Biochemist: An aspartate on one of the target's helices is surrounded by VH side chains in the starting model. The target is a RAP domain-containing protein from Emiliania huxleyi: MQDTQVTISEFQRSVAVALAAVQHGFEEEHLEPRTGYSIDLALPSSRVAVEVDGPSHFLLPDGRGVRKPNGSTLLKRRLLAAAGWRVISVPFYEWDGFATAKERQTYLQGAVAPLLG

The starting antibody Fv, VH then VL: VH: QVQLKQSGPGLVAPSQSLSITCTVSGFSLSDHGVSWVRQPPGKGLEWLGVIKIRGNTYYNSALKSRLTISKDNSKSQVFLKMNSLQSEDTARYYCASRDTFRLIMDYWGQGTSVTVSA VL: DVLMTQSPLSLPVSLGDQASISCRSSQSLLYSKGINVLEWYLQKPGQSPKLLIYKASNRASGVPNRFSGSGSGTDFTLKISRVEAEDLGVYYCFQSMELPLTFGGGTKLEIK

Predicted starting complex, target first:
Amino acid sequence: MQDTQVTISEFQRSVAVALAAVQHGFEEEHLEPRTGYSIDLALPSSRVAVEVDGPSHFLLPDGRGVRKPNGSTLLKRRLLAAAGWRVISVPFYEWDGFATAKERQTYLQGAVAPLLG
Amino acid sequence: QVQLKQSGPGLVAPSQSLSITCTVSGFSLSDHGVSWVRQPPGKGLEWLGVIKIRGNTYYNSALKSRLTISKDNSKSQVFLKMNSLQSEDTARYYCASRDTFRLIMDYWGQGTSVTVSA
Amino acid sequence: DVLMTQSPLSLPVSLGDQASISCRSSQSLLYSKGINVLEWYLQKPGQSPKLLIYKASNRASGVPNRFSGSGSGTDFTLKISRVEAEDLGVYYCFQSMELPLTFGGGTKLEIK
Repeated sequence: MQDTQVTISEFQRSVAVALAAVQHGFEEEHLEPRTGYSIDLALPSSRVAVEVDGPSHFLLPDGRGVRKPNGSTLLKRRLLAAAGWRVISVPFYEWDGFATAKERQTYLQGAVAPLLG
Repeated sequence: QVQLKQSGPGLVAPSQSLSITCTVSGFSLSDHGVSWVRQPPGKGLEWLGVIKIRGNTYYNSALKSRLTISKDNSKSQVFLKMNSLQSEDTARYYCASRDTFRLIMDYWGQGTSVTVSA
Repeated sequence: DVLMTQSPLSLPVSLGDQASISCRSSQSLLYSKGINVLEWYLQKPGQSPKLLIYKASNRASGVPNRFSGSGSGTDFTLKISRVEAEDLGVYYCFQSMELPLTFGGGTKLEIK
């Protein structure tokens, strides 16, 4: 069954579309040379990394529904930060919280604009 | 195989409350939201509201004061409650899955016919 | 509220004809370069609505390629290249750009 992979592909596409509405210069799947990681959506000139974190990036929800990043996700964020990137995480469950395209645009503008200086 | 099965009363007296249950299978309410849409007889579709995976809700502002959407993830159930029913609330009520990423309503329940009569 | 106006209200056709249905929004639905948050749904007689098109031009899974969507901003069109009996019913456009989410009034595709 490929429904989860199709959903993850649609997730990153939906974030890229919203980011493009507020930022005209970013790279998808940017290979970061110091760490070897692929950054989902990168603003290399400002060293801002927008990471689109699907269900596989989190531990299963606990009894209160809290989702914690798994170890590999935390390591990636730490190593990118050590390489000088400012990392924004867009978790799938936060992205779901927006009912409209306009809310998604507003969220990304608020998250990204302060980091661009 | 995604399914949304609806249950609830078909005849409601004026000023009373409507309760409809939408039971989902083939997907988890931890991964998808659910929208509610109604259709008066012979008329078009009207969006009522949506509940998202973390339980936050959005309502059609015209109905917000009378409308509550809630869910129980463990039972795979979503609930629509509407208070103070009037004759203009006579309609077929649908639940539909709400895709988290594309914001589409890709799977629909069979609908529940609700008649409000004196 | 974003008003969605469809035309025509009724579209009589013969099987095999091309059909064209218009939807106009009171505000732009252009979200990002080339991306419009506009959907088309078909409700066949006695059935629940079914998604046909999303993002103005993307066919949903299982939708035949005789259905195509186009348009940008405030003006959108659904075309059916060769109408089949199973295509008869009411077509609704829908926007998810702003709350409240709104449908068009519908276009009934019916046999002459």

Structural biologist: That is D96. Numbering is sequential along each chain, and residues without VH or VL are the target's. Every structure and verdict here is computed, with no affinity measured.

Biochemist: What about VH D31F, R54V and N56T? VH D31 has no steady contact, VH R54 packs on Y93 and pairs with E94, and VH N56 hydrogen-bonds to G97's backbone.

Structural biologist: The combination is predicted to be neutral, so the start stays. VH F31 reaches T4 and P55, and VH V54 keeps Y93 and bonds through its backbone to D96. VH T56 loses contact, and the salt bridges to E94 and from VH K52 to D96 disappear. Gains may offset losses.

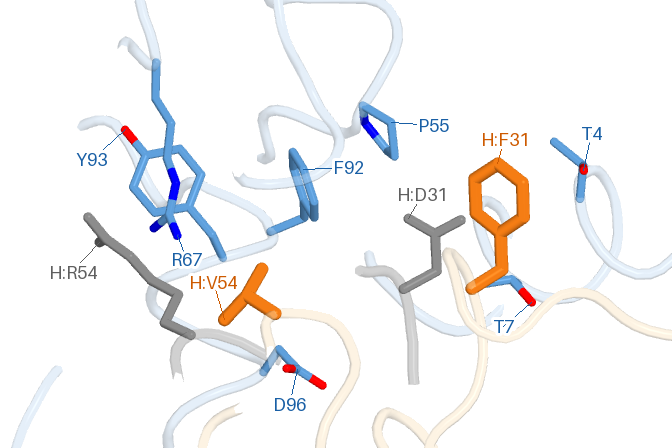
VH R54V and D31F near target T4, P55, Y93 and D96, with old side chains gray, new ones orange and target residues blue. Throughout, dashed lines are the polar contacts of just the one model drawn; some don't hold up in repeat predictions, and the text doesn't count them.

Biochemist: And VH I53S with VL E98K and L101A? VH I53 packs on F92, Y93 and D96, VL E98 forms a salt bridge with K102, and VL L101 grazes T100.

Structural biologist: The calculation strongly disfavors them, and no reliable pose emerges. Placing lysine beside K102 could be costly, as could shrinking the hydrophobic residues.

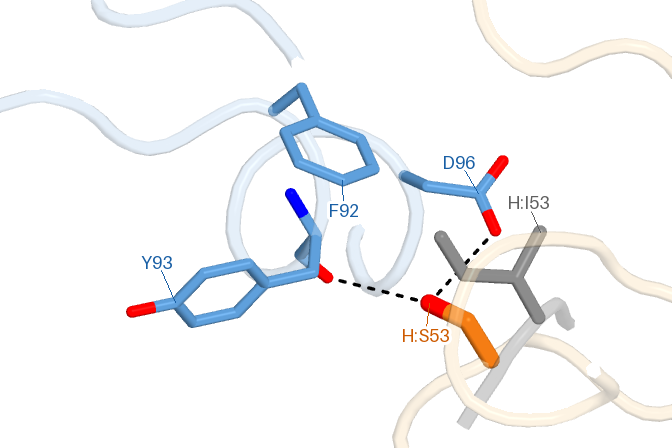
VH I53S with target F92, Y93 and D96.

Biochemist: VH F101 lies against T7, E10, F11 and F92, VH R102 against E10, and VL I35 against V17. What do VH F101Y, VH R102Q and VL I35P do?

Structural biologist: Predicted affinity is lower, and the placement is uncertain. A hydroxyl among aromatics, lost charge near E10 or a proline-constrained loop could each be responsible.

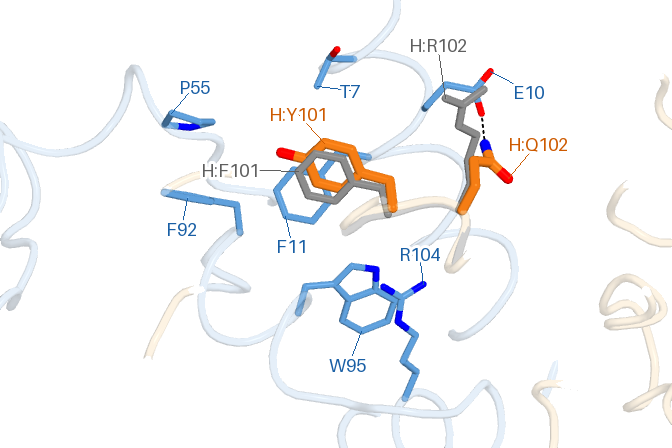
VH F101Y and R102Q near target T7, E10, F11 and F92.

Biochemist: What of VL Y54V, at a framework residue that just brushes E10?

Structural biologist: The calculation is indifferent, and the start stands. Valine makes no lasting contact, suggesting the ring contributes little.

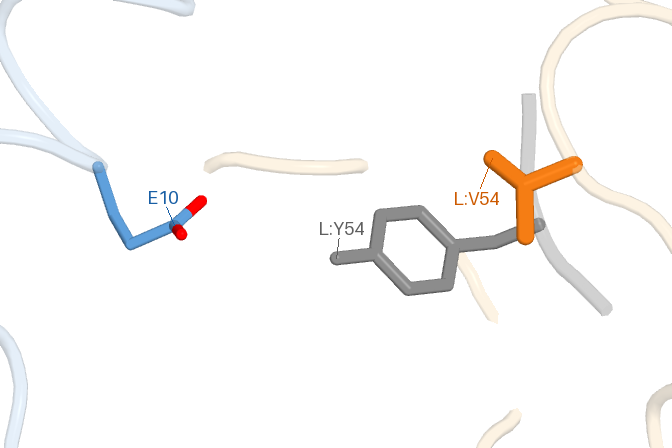
VL Y54V with target E10.

Biochemist: How does VL I35L fare alone, where isoleucine packs on V17?

Structural biologist: It is predicted to be deleterious, with no dependable pose. Both side chains are equally large and hydrophobic, so shape may matter.

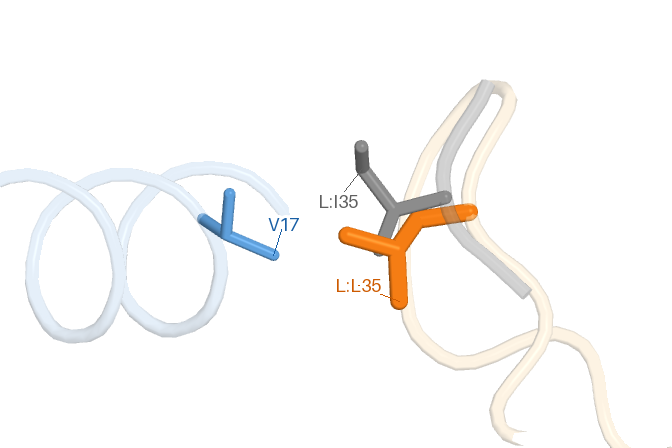
VL I35L with target V17.

Biochemist: VH L103, in CDR-H3, rests on T100 and R104. What happens with VH L103G?

Structural biologist: Predicted affinity is much lower, and the complex cannot be modelled confidently. Glycine probably both removes the packing and loosens the loop.

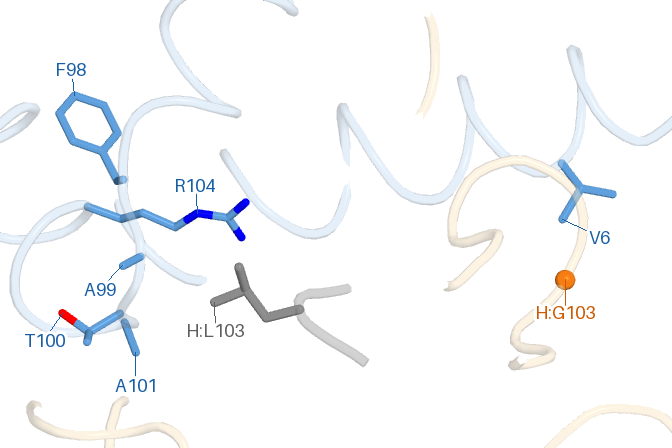
VH L103G laid onto the earlier design's pose, near target T100 and R104.

Biochemist: And VL I35H, at the position facing V17?

Structural biologist: This swap is predicted to be neutral and is not kept. Histidine still packs on V17. The contacts don't explain why it is tolerated when leucine is not.

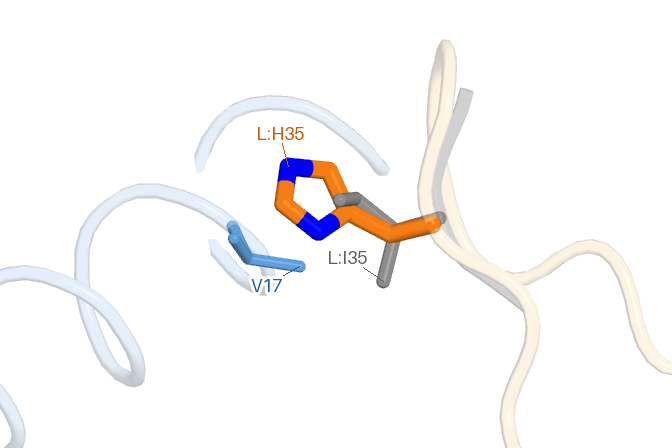
VL I35H with target V17.

Biochemist: Take VH I53T, VH R54T and VL V37A. The VH pair contacts F92, Y93, E94 and D96, while VL V37 packs on A101.

Structural biologist: This design is disfavored by the calculation and has no trustworthy pose. All three side chains shrink, so reduced packing is plausible, though no single swap can be blamed.

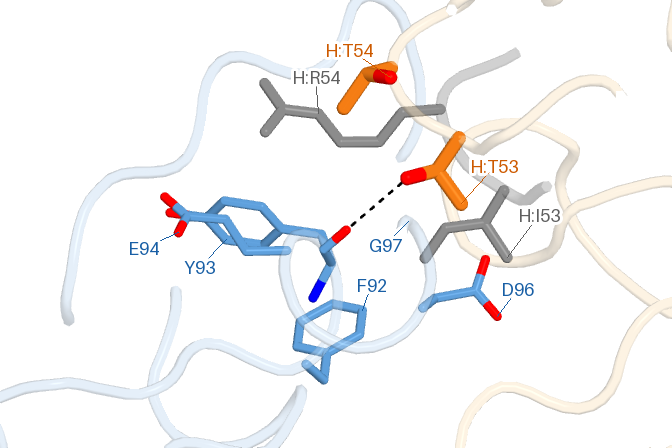
VH I53T and R54T near target F92, Y93, E94 and D96.

Biochemist: In CDR-L1, VL Y31 packs on V17, A18 and A101 and hydrogen-bonds to A101's backbone. What about VL Y31V?

Structural biologist: Predicted affinity is higher, making this the best design so far. Valine keeps only V17, and VL S32 stops packing on that residue. Those losses don't explain the gain, though a compact side chain may fit more easily between the helices.

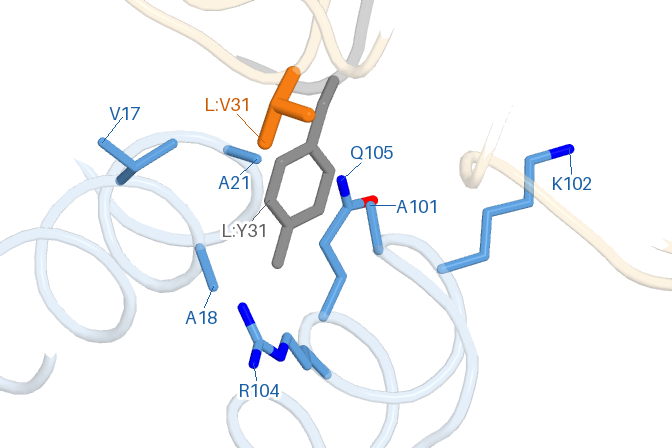
VL Y31V near target V17, A18 and A101.

Biochemist: On that background, what of VH S30R with VL S32W and Y54I? VL S32 hydrogen-bonds to V17's backbone and packs on A20 and A21. VH S30 skims R67, and VL Y54 skims E10.

Structural biologist: The set is predicted to be deleterious. Tryptophan keeps only A20, and the other two make no stable contact. The lost hydrogen bond is one possible cause.

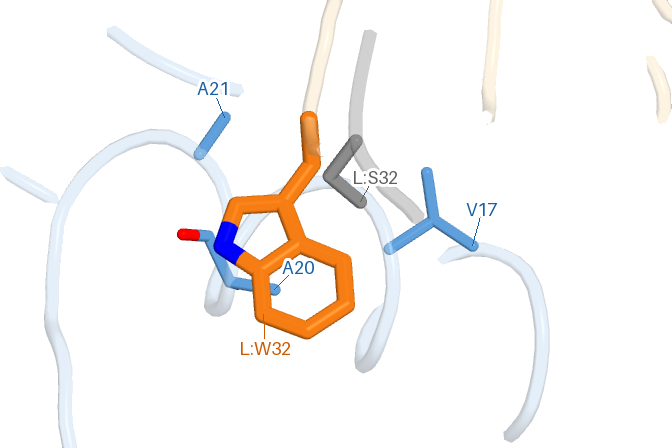
VL S32W with target V17, A20 and A21.

Biochemist: And VL S32A alone, at that serine beside V17, A20 and A21?

Structural biologist: The calculation disfavors it, so serine stays. Alanine only grazes V17 and A20. Neither it nor tryptophan keeps the bond to V17, suggesting that a small hydroxyl suits this spot.

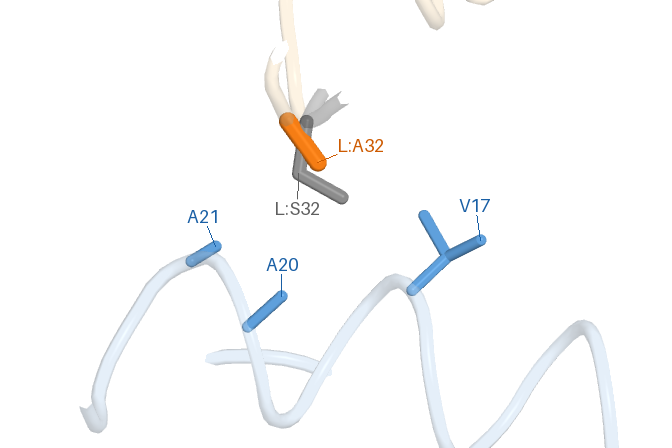
VL S32A with target V17, A20 and A21.

Biochemist: Consider VH I53V with VL S96T and E98D. VH I53 now packs on D96 and bonds to it through the backbone. VL S96 shares a backbone hydrogen bond with A101, and VL E98 pairs with K102.

Structural biologist: Together they are predicted to be beneficial, and all join VL Y31V in the best design so far. Both VL interactions survive, and VH V53 keeps the D96 packing without the bond. VH K52 leaves D96 for F98's backbone, VH R54 takes over the D96 salt bridge, and VH F101 gains W95. This rearrangement may help, but credit cannot be divided.

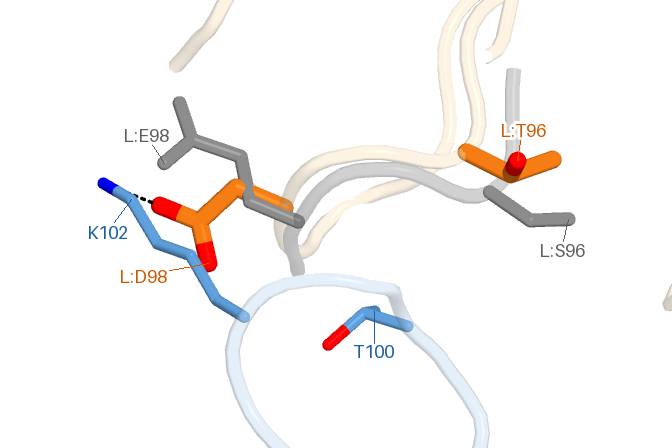
VL E98D and S96T with target T100 and K102.

Biochemist: What about VH R102L with VL T96V and L101Y? VH R102 packs on E10, VL T96 bonds to A101's backbone, and VL L101 lightly touches A99 and T100.

Structural biologist: They are strongly disfavored by the calculation, with no credible pose. Losing positive charge near E10 may hurt, as may altered CDR-L3 packing.

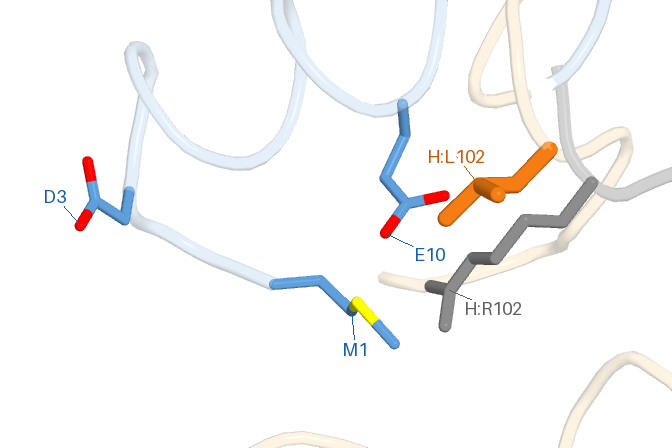
VH R102L near target M1, D3 and E10.

Biochemist: And VH R54Q, VH D99R and VL S61T? VH R54 hydrogen-bonds to Y93's backbone and pairs with D96, whereas the other two have no steady contact.

Structural biologist: Predicted affinity is about unchanged, so none is kept. The pose shifts: VH Q54 just brushes Y93 and E94, VH R99 brushes D96, and VL T61 stays clear. VH K52, V53 and Y58 lose contacts, perhaps balanced by gains including a salt bridge from VH R102 to E10.

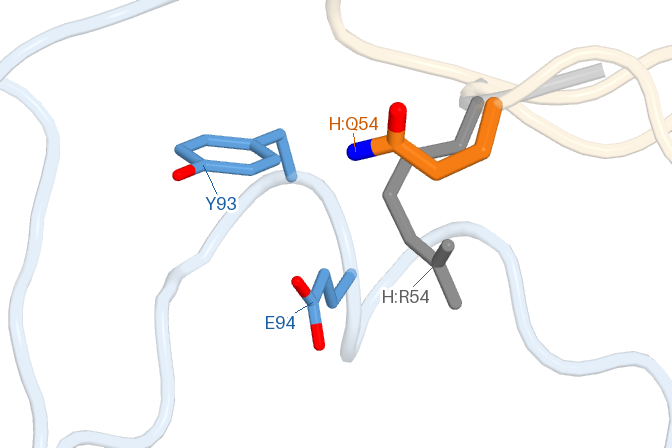
VH R54Q near target Y93 and E94, with the old binder laid onto the new pose.

Biochemist: VH N56, in CDR-H2, now makes only glancing contact with G97. What does VH N56R do?

Structural biologist: The calculation favors it, and it is carried forward. Arginine forms a salt bridge with E103, probably because its long, positive side chain reaches a carboxylate that asparagine cannot.

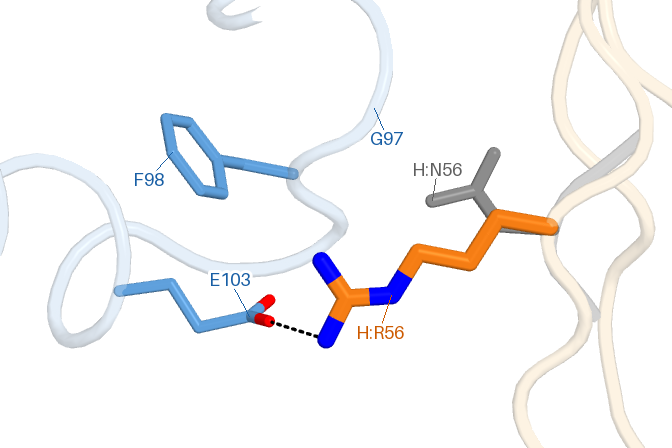
VH N56R with target G97, F98 and E103.

Biochemist: Which design is best overall?

Structural biologist: That one, with VH I53V and N56R and VL Y31V, S96T and E98D. Its modelled interface is confident, and its predicted affinity is far higher than the start's: VH: QVQLKQSGPGLVAPSQSLSITCTVSGFSLSDHGVSWVRQPPGKGLEWLGVIKVRGRTYYNSALKSRLTISKDNSKSQVFLKMNSLQSEDTARYYCASRDTFRLIMDYWGQGTSVTVSA VL: DVLMTQSPLSLPVSLGDQASISCRSSQSLLVSKGINVLEWYLQKPGQSPKLLIYKASNRASGVPNRFSGSGSGTDFTLKISRVEAEDLGVYYCFQTMDLPLTFGGGTKLEIK

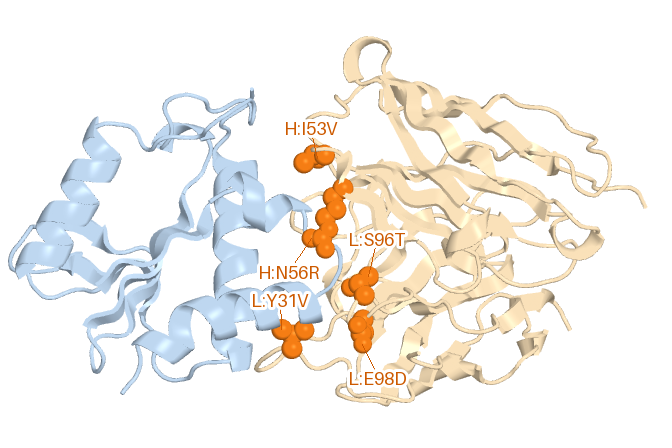
The final complex, with target pale blue, binder pale orange and side chains differing from the start as orange spheres.

Biochemist: So what does this target want?

Structural biologist: The predictions favor matched charges around hydrophobic packing. Arginine at VH 56 meets E103, and an acid at VL 98 meets K102. VH R54 pairs with D96, though two designs replace it without predicted loss. In CDR-H3, VH L103 covers T100 and R104, VH F101 lies on F11 and W95, and VH R102 sits by E10. VH K52 and Y58 and VL T96 hydrogen-bond to the target's backbone. Near V17, the predictions favor valine at VL 31, serine at VL 32, and isoleucine or histidine at VL 35.

Taken singly, the swaps the calculation warns against are VH L103G, VL S32A and VL I35L. Polar residues at VH 53, lysine at VL 98 and loss of VH R102 are also suspect, but only on the evidence of combined swaps.